Scientist: The starting design is a 92-residue minibinder against a DUF4398 domain-containing protein from a Pseudobdellovibrionaceae bacterium.

Target: MFIFIATACETIPPPLESYTLARTAIVYATKVKAARYSPGNWHKAENYFRQAERMFRNKEYEKADKLFKLARDHAEKAENIARLKIQAETGGY

Starting design: MEEEMKKQLDSAFDKVIDRLVEDEELSEEEGLEILKALFKQIAEVLKEFIPPSEEVEELIEYIKEQAPVQAKKFAKKYKARKKKRKKKKKKQ

Modelled complex:
Amino acid sequence: MFIFIATACETIPPPLESYTLARTAIVYATKVKAARYSPGNWHKAENYFRQAERMFRNKEYEKADKLFKLARDHAEKAENIARLKIQAETGGY
Amino acid sequence: MEEEMKKQLDSAFDKVIDRLVEDEELSEEEGLEILKALFKQIAEVLKEFIPPSEEVEELIEYIKEQAPVQAKKFAKKYKARKKKRKKKKKKQ
């Protein structure tokens, strides 16, 4: 028995979820000044996000999706580091 | 294709709202501003990055319709979280 694959071969959809989550992570990293506290991760997040946008415009949605996820990962790491350093600076216990 | 993109948007909205609600450093006003900006940016991506079509126009209208719905959802969840934080602060 053959499964009809032609109806399942629809193209990969635009990565709207990965875009939105990466954008959100970058917004959070920006709010906590991650460029100051975690410049390495901040710049990686920015660079991966720009690369992802280029792939998105080129309709390379699978590549864009992976790059948005990398951008999100680095942005979240930058945010976490920045929050810890801000806590240390404000003397909160 | 449009149906799949709506599913992605719905999933993203839920995850974004949950993250905004859980941020202890975020006011309700700040959360609403972030949410509003994200809706605008998603609409711009649809217009700029995806070839123009009736599907894209329908998705842009979907986002416009969903903005107040998601804002209300955020506000409701935010207020529920605020009550939990008040209980936590009383222990300190």
């Amino acid at each position: 028995m053959f499964i009809f694959i032609a109806t399942a071969c629809e193209t990969i959809p635009p990565p709207l979820e990965s875009y939105t989550l990466a954008r959100t992570a970058i917004v959070y990293a920006t709010k906590v000044k991650a460029a100051r506290y975690s410049p390495g991760n901040w710049h990686k997040a920015e660079n991966y996000f720009r690369q992802a946008e280029r792939m998105f415009r080129n309709k390379e949605y699978e590549k864009a999706d992976k790059l948005f996820k990398l951008a999100r990962d680095h942005a979240e790491k930058a945010e976490n580091i920045a929050r810890l350093k801000i806590q240390a600076e404000t003397g909160g216990y | 294709m449009e149906e799949e993109m709506k599913k992605q948007l719905d999933s993203a909205f839920d995850k974004v709202i949950d993250r905004l609600v859980e941020d202890e450093e975020l006011s309700e006003e700040e959360g609403l501003e972030i949410l509003k900006a994200l809706f605008k940016q998603i609409a711009e991506v649809l217009k700029e990055f995806i070839p123009p079509s009736e599907e894209v126009e329908e998705l842009i209208e979907y986002i416009k319709e969903q903005a107040p719905v998601q804002a209300k959802k955020f506000a409701k969840k935010y207020k529920a979280r605020k009550k939990k934080r008040k209980k936590k602060k009383k222990k300190q």

How does it sit?

Colleague: Its first two helices lie against the target. Binder M5, L9, V45, L46, F49 and I50 cover a largely nonpolar patch around target P14, L16, Y19 and F56, while binder Q8 hydrogen-bonds to the target's backbone. Farther along, binder R19 and D23 meet target Y28 and nearby charges. All structures and outcomes here are computed, not measured, with each effect drawn from comparing predicted interfaces.

Scientist: Each round modifies the parent, the best design so far. What about binder replacements E4→R, L26→V, L38→Q and V45→I?

Colleague: Predicted binding is about unchanged, so the parent stays. R4 gains hydrogen bonds to target T11, and Q38 trades contact with target R23 for a hydrogen bond to target T24. Binder D23 loses its bond to target Y28, so gains and losses may cancel.

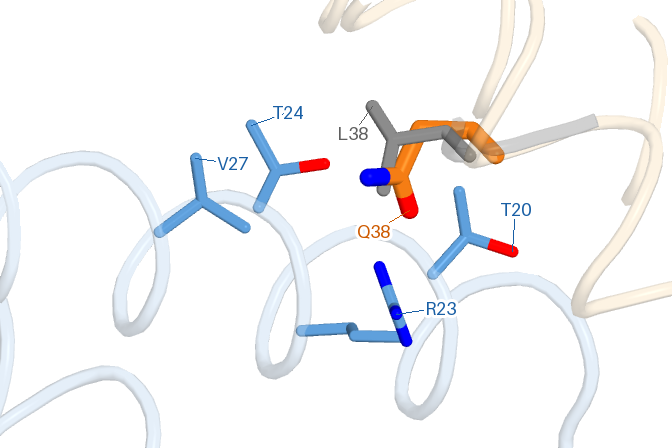
L38→Q near target T20, R23, T24 and V27, with the old side chain gray, the new one orange and target residues blue. The close-ups each come from a single predicted structure, whose polar contacts are dashed; the text goes by what most predictions agree on, which may be fewer bonds.

Scientist: And L9→R, I42→K, E48→R and I50→L?

Colleague: That scores far below the parent, and the model cannot place the binder reliably. Plausibly, charges suit poorly where L9 and I42 touched target L16 and T20, and reversing E48 would forfeit its salt bridge with target R57.

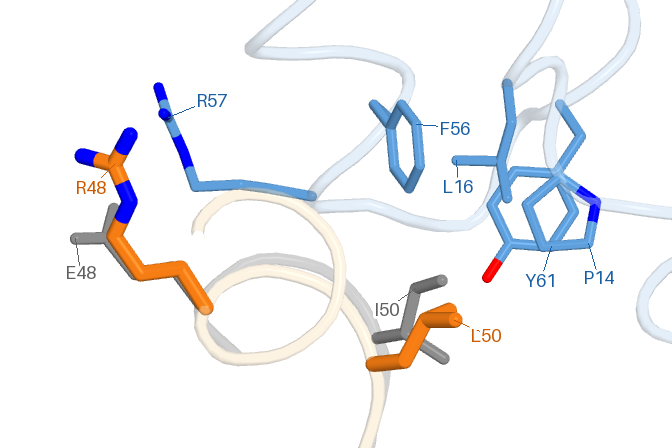
I50→L and E48→R beside target P14, L16, F56, R57 and Y61.

Scientist: What happens with E4→Q, M5→L, Q8→Y and D23→A?

Colleague: The modelled interaction gets weaker. L5 keeps the methionine's partners, but Y8 only rests against target P13, giving up glutamine's hydrogen bonds to the backbone of target P14, L16 and E17. A23 also drops the salt bridge to target R83. Either polar loss could matter.

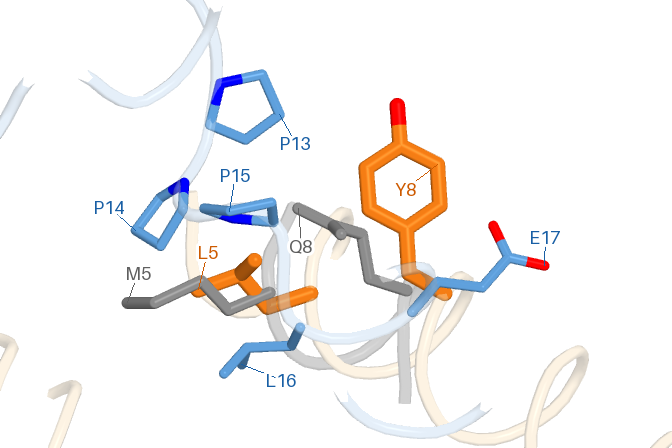
Q8→Y and M5→L along target P13 through E17.

Scientist: How about R19→E, L20→F, D23→R and L38→Q?

Colleague: Predicted binding is reduced. E19 pairs with target R72 but sits near target E76, while R23 of the binder pairs with target E79 but approaches target R83. Each reversed charge thus meets a like charge, which may offset its new salt bridge.

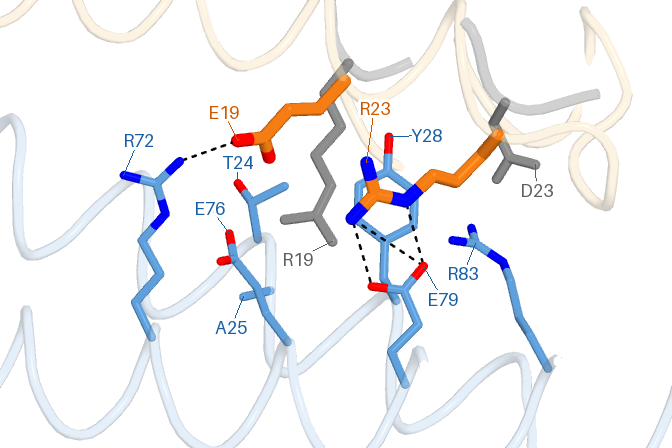
R19→E and D23→R among target Y28, R72, E76, E79 and R83.

Scientist: Take I42→R, F49→W and I50→V.

Colleague: The set is predicted to be strongly deleterious. W49 and V50 retain their partners, and R42 adds a hydrogen bond to target T20, though binder Q8 loses contact with target P15 and L16. Confining a charge at 42 may be costly, but the contacts don't explain so large a drop.

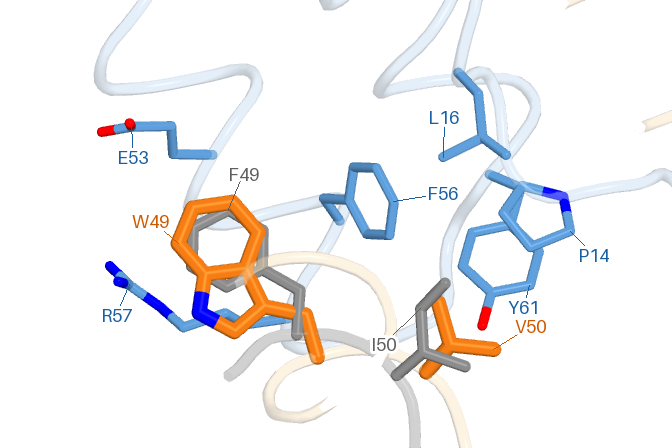
F49→W and I50→V near target P14, E53, F56 and R57.

Scientist: What do M1→F, L20→Y, I34→V and L38→M do?

Colleague: They score below the parent. Y20 adds a hydrogen bond to target E79, but V34 shifts from target V27 to Y28 and K31, and M38 from target R23 to T20. Binder R19 also leaves target Y28, so the rearranged surface may fit less well.

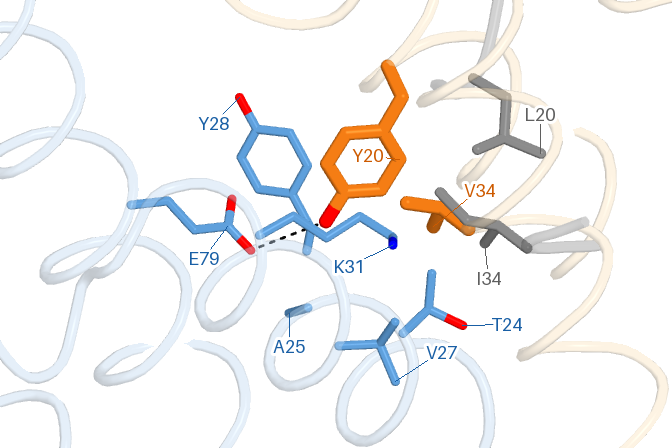
I34→V and L20→Y around target V27, Y28, K31 and E79.

Scientist: And L9→A, S11→I, E30→D and L38→R?

Colleague: The modelled interaction gets much weaker. A9 no longer reaches target L16, I11 cannot hydrogen-bond to target E17, and the shorter D30 loses the salt bridge to target K31. R38 also puts positive charge beside target R23. All could contribute.

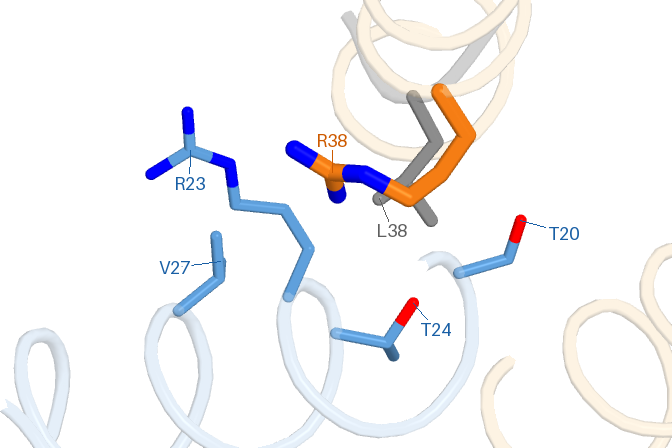
L38→R facing target T20, R23, T24 and V27.

Scientist: What about A67→E alone?

Colleague: It is predicted to be neutral and is not kept. The position is in the binder's third helix, where neither side chain engages the target.

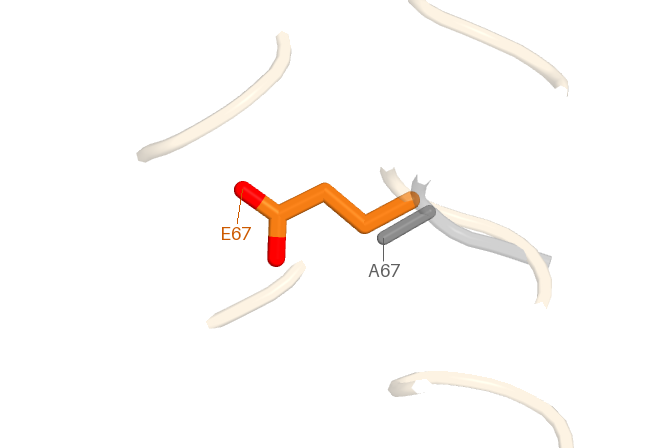
A67→E, with no target residue near enough to draw.

Scientist: How do Q41→E, V45→F and I50→L fare?

Colleague: Predicted binding is improved, and this becomes the parent. F45 and L50 keep their predecessors' partners, target Y19 and F56 for the former, target P14 and F56 for the latter. The larger ring may fill that aromatic patch better. E41 exchanges a hydrogen bond to target R23 for a backbone one with target Y19. No single replacement can take the credit.

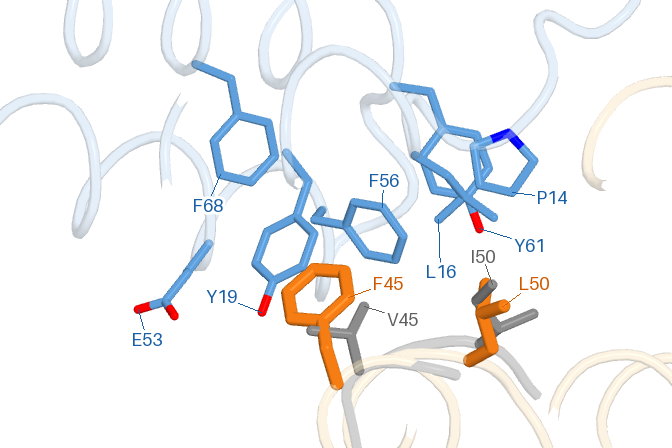
V45→F and I50→L against target P14, L16, Y19 and F56.

Scientist: And I34→L?

Colleague: It scores level with the parent, which stays. Leucine keeps the contact with target K31 and loses target V27, suggesting some latitude here.

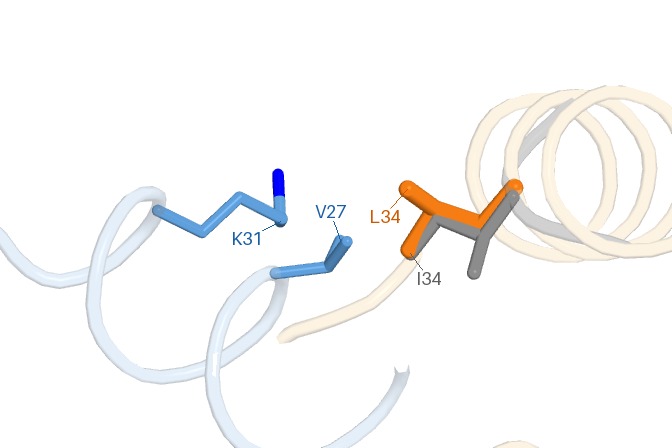
I34→L next to target V27 and K31.

Scientist: Consider E4→Y, R19→N, I34→A and L50→F.

Colleague: Predicted binding is sharply reduced. N19 loses the salt bridge to target E79 and hardly reaches target Y28, while A34 lets go of target V27 and K31. Y4 and F50 keep their partners, so the shortened side chains are the more visible suspects.

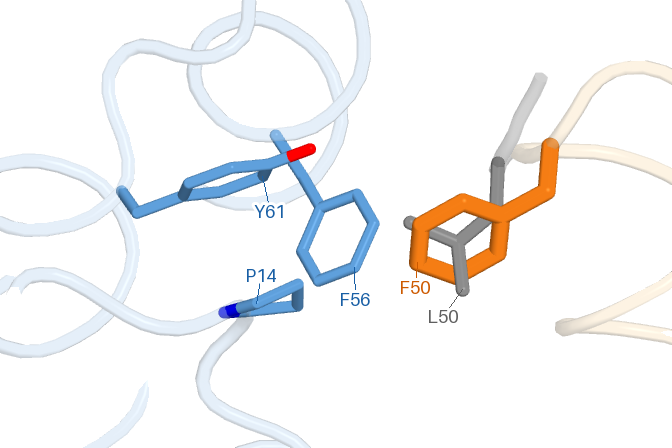
L50→F beside target P14, F56 and Y61.

Scientist: What about L9→A, R19→Y, E25→D and I34→W?

Colleague: That combination is predicted to be deleterious. Y19 of the binder hydrogen-bonds to target R72 and E76, and W34 lies against target T24 and V27. These apparently fail to compensate as A9 withdraws from target L16 and salt bridges to target E79 and R83 disappear.

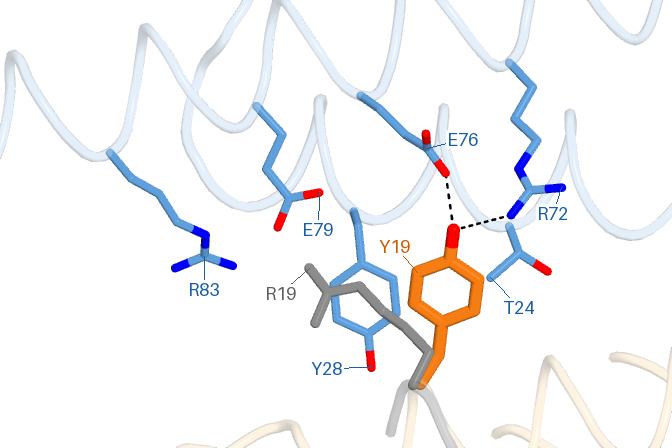
R19→Y amid target T24, Y28, R72, E76 and E79.

Scientist: And E4→A, L46→I, F49→M and K91→N?

Colleague: This scores above the parent and replaces it. A4 still touches target P13, I46 target L16, and M49 target E53, F56 and R57, while N91 is away from the interface. Flexible methionine may settle better beside binder F45, but the contacts leave the gain unexplained.

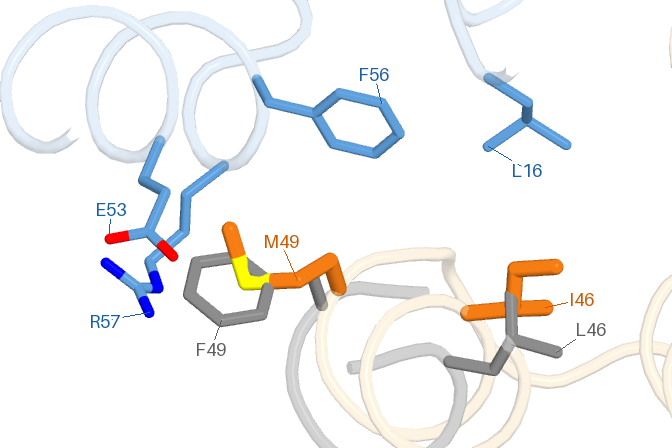
F49→M and L46→I near target L16, E53, F56 and R57.

Scientist: What does L38→P do?

Colleague: The modelled interaction gets weaker. Leucine lay against target R23 and T24, whereas proline only grazes target T20 and T24. Lacking a backbone amide hydrogen, it probably also disturbs the binder's second helix.

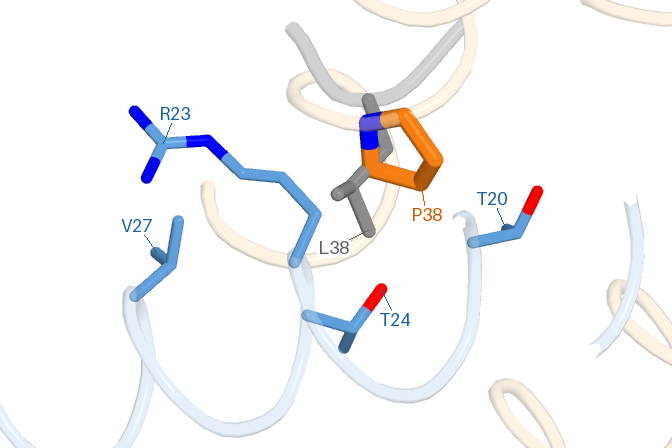
L38→P opposite target T20, R23, T24 and V27.

Scientist: And L20→A?

Colleague: It is predicted to be beneficial and joins the parent. Alanine makes only faint contact with target Y28, where leucine pressed against it, and binder I34 now meets that ring. Removing bulk may let the surfaces settle together.

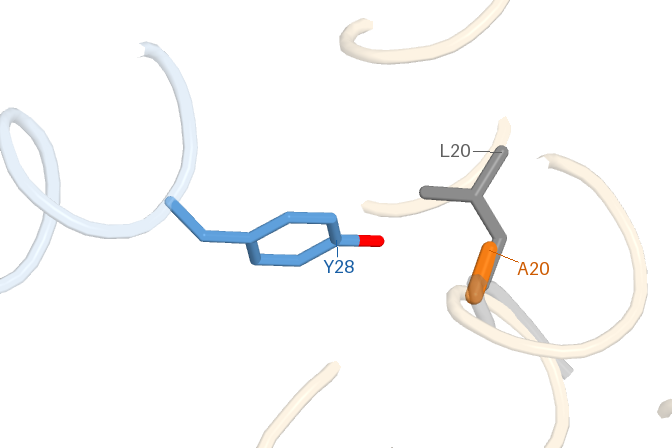
L20→A beside target Y28.

Scientist: How about S11→T?

Colleague: Predicted binding is essentially unchanged, so serine stays. Threonine touches target E17 without serine's hydrogen bond, suggesting that bond is dispensable.

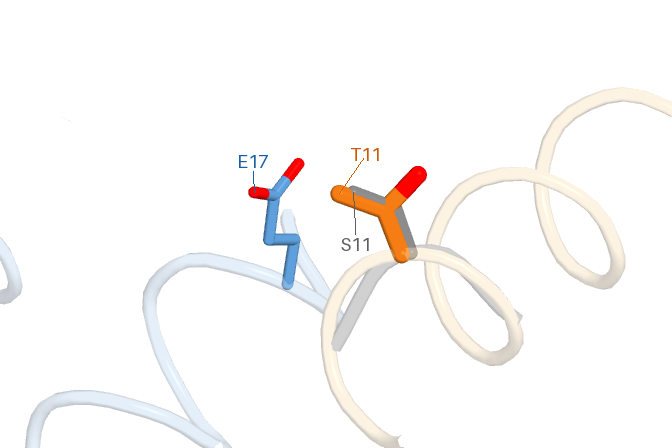
S11→T next to target E17.

Scientist: What of L9→K, R19→D, A20→R and M49→I?

Colleague: They score far below the parent. D19 loses target Y28 and E79, and although R20 picks up both, it restores bulk at that position and sits near target R83. K9 brings charge against nonpolar target L16, and I49 loses target E53. The cost may be shared.

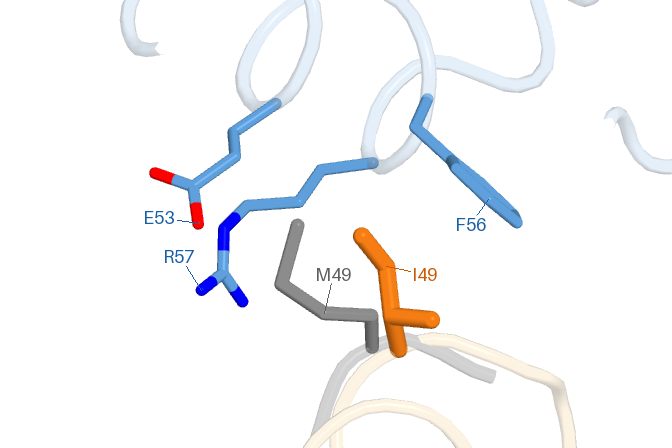
M49→I near target E53, F56 and R57.

Scientist: And K36→L?

Colleague: The prediction is neutral, and the parent stands. Although in the binder's second helix, neither side chain has a lasting target contact.

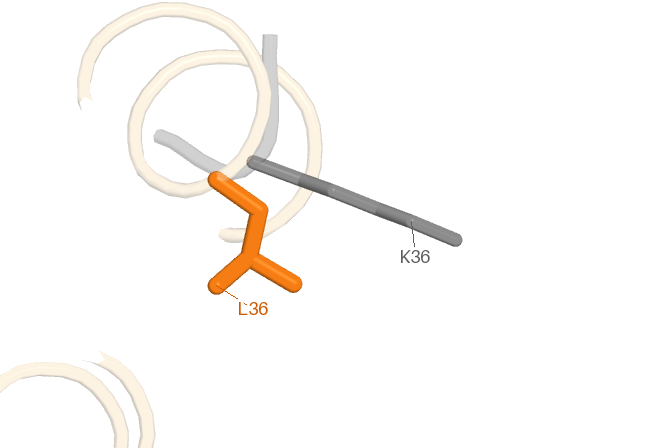
K36→L, with no target residue within drawing range.

Scientist: What about K15→N, A20→S, D23→E and L38→Q?

Colleague: Predicted binding is reduced. S20 and Q38 hydrogen-bond to target Y28 and T24 respectively, and E23 keeps the salt bridge to target R83. But N15 loses the one to target E17, and binder E25 loses its own to target R83, which may outweigh the additions.

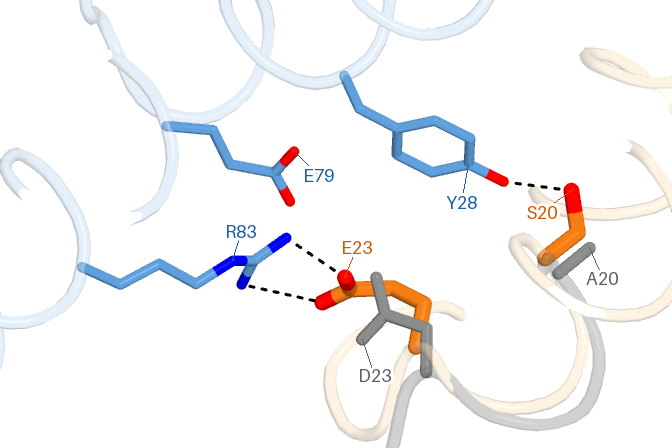
D23→E and A20→S around target Y28, E79 and R83.

Scientist: Which design comes out best?

Colleague: The one carrying E4→A, L20→A, Q41→E, V45→F, L46→I, F49→M, I50→L and K91→N. It scores far above the start, with a confidently predicted interface.

Final design: MEEAMKKQLDSAFDKVIDRAVEDEELSEEEGLEILKALFKEIAEFIKEMLPPSEEVEELIEYIKEQAPVQAKKFAKKYKARKKKRKKKKKNQ

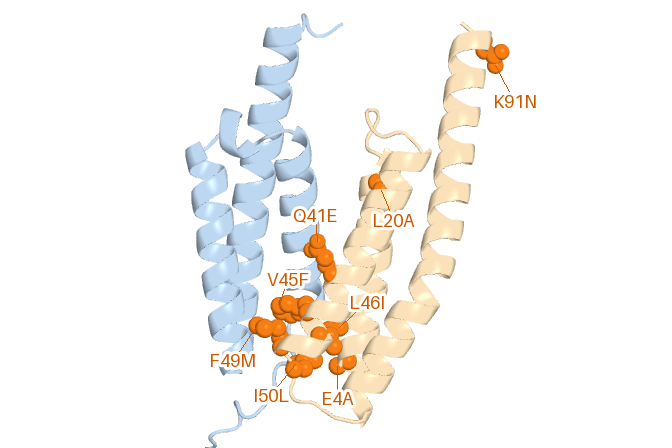
The final complex, with the target pale blue, the binder pale orange and side chains that differ from the start as orange spheres.

Scientist: So what does this target want from a binder?

Colleague: The predictions favor nonpolar cover for target P14, L16, Y19, T20 and F56, from binder M5, L9, I42, F45, I46, M49 and L50. Around that, they favor Q8 for backbone hydrogen bonds and complementary charges: binder K15 with target E17, R19 with target E79, D23 and E25 with target R83, E30 with target K31, and E41 with target R23. Near target Y28, they favor alanine at binder position 20 and a medium aliphatic side chain at 34.

Proline at binder position 38 is disfavored on its own. Charge at 9 or 42, alanine at 9, and replacing R19 all accompany weaker predicted binding, though only in combinations, so those warnings are less certain.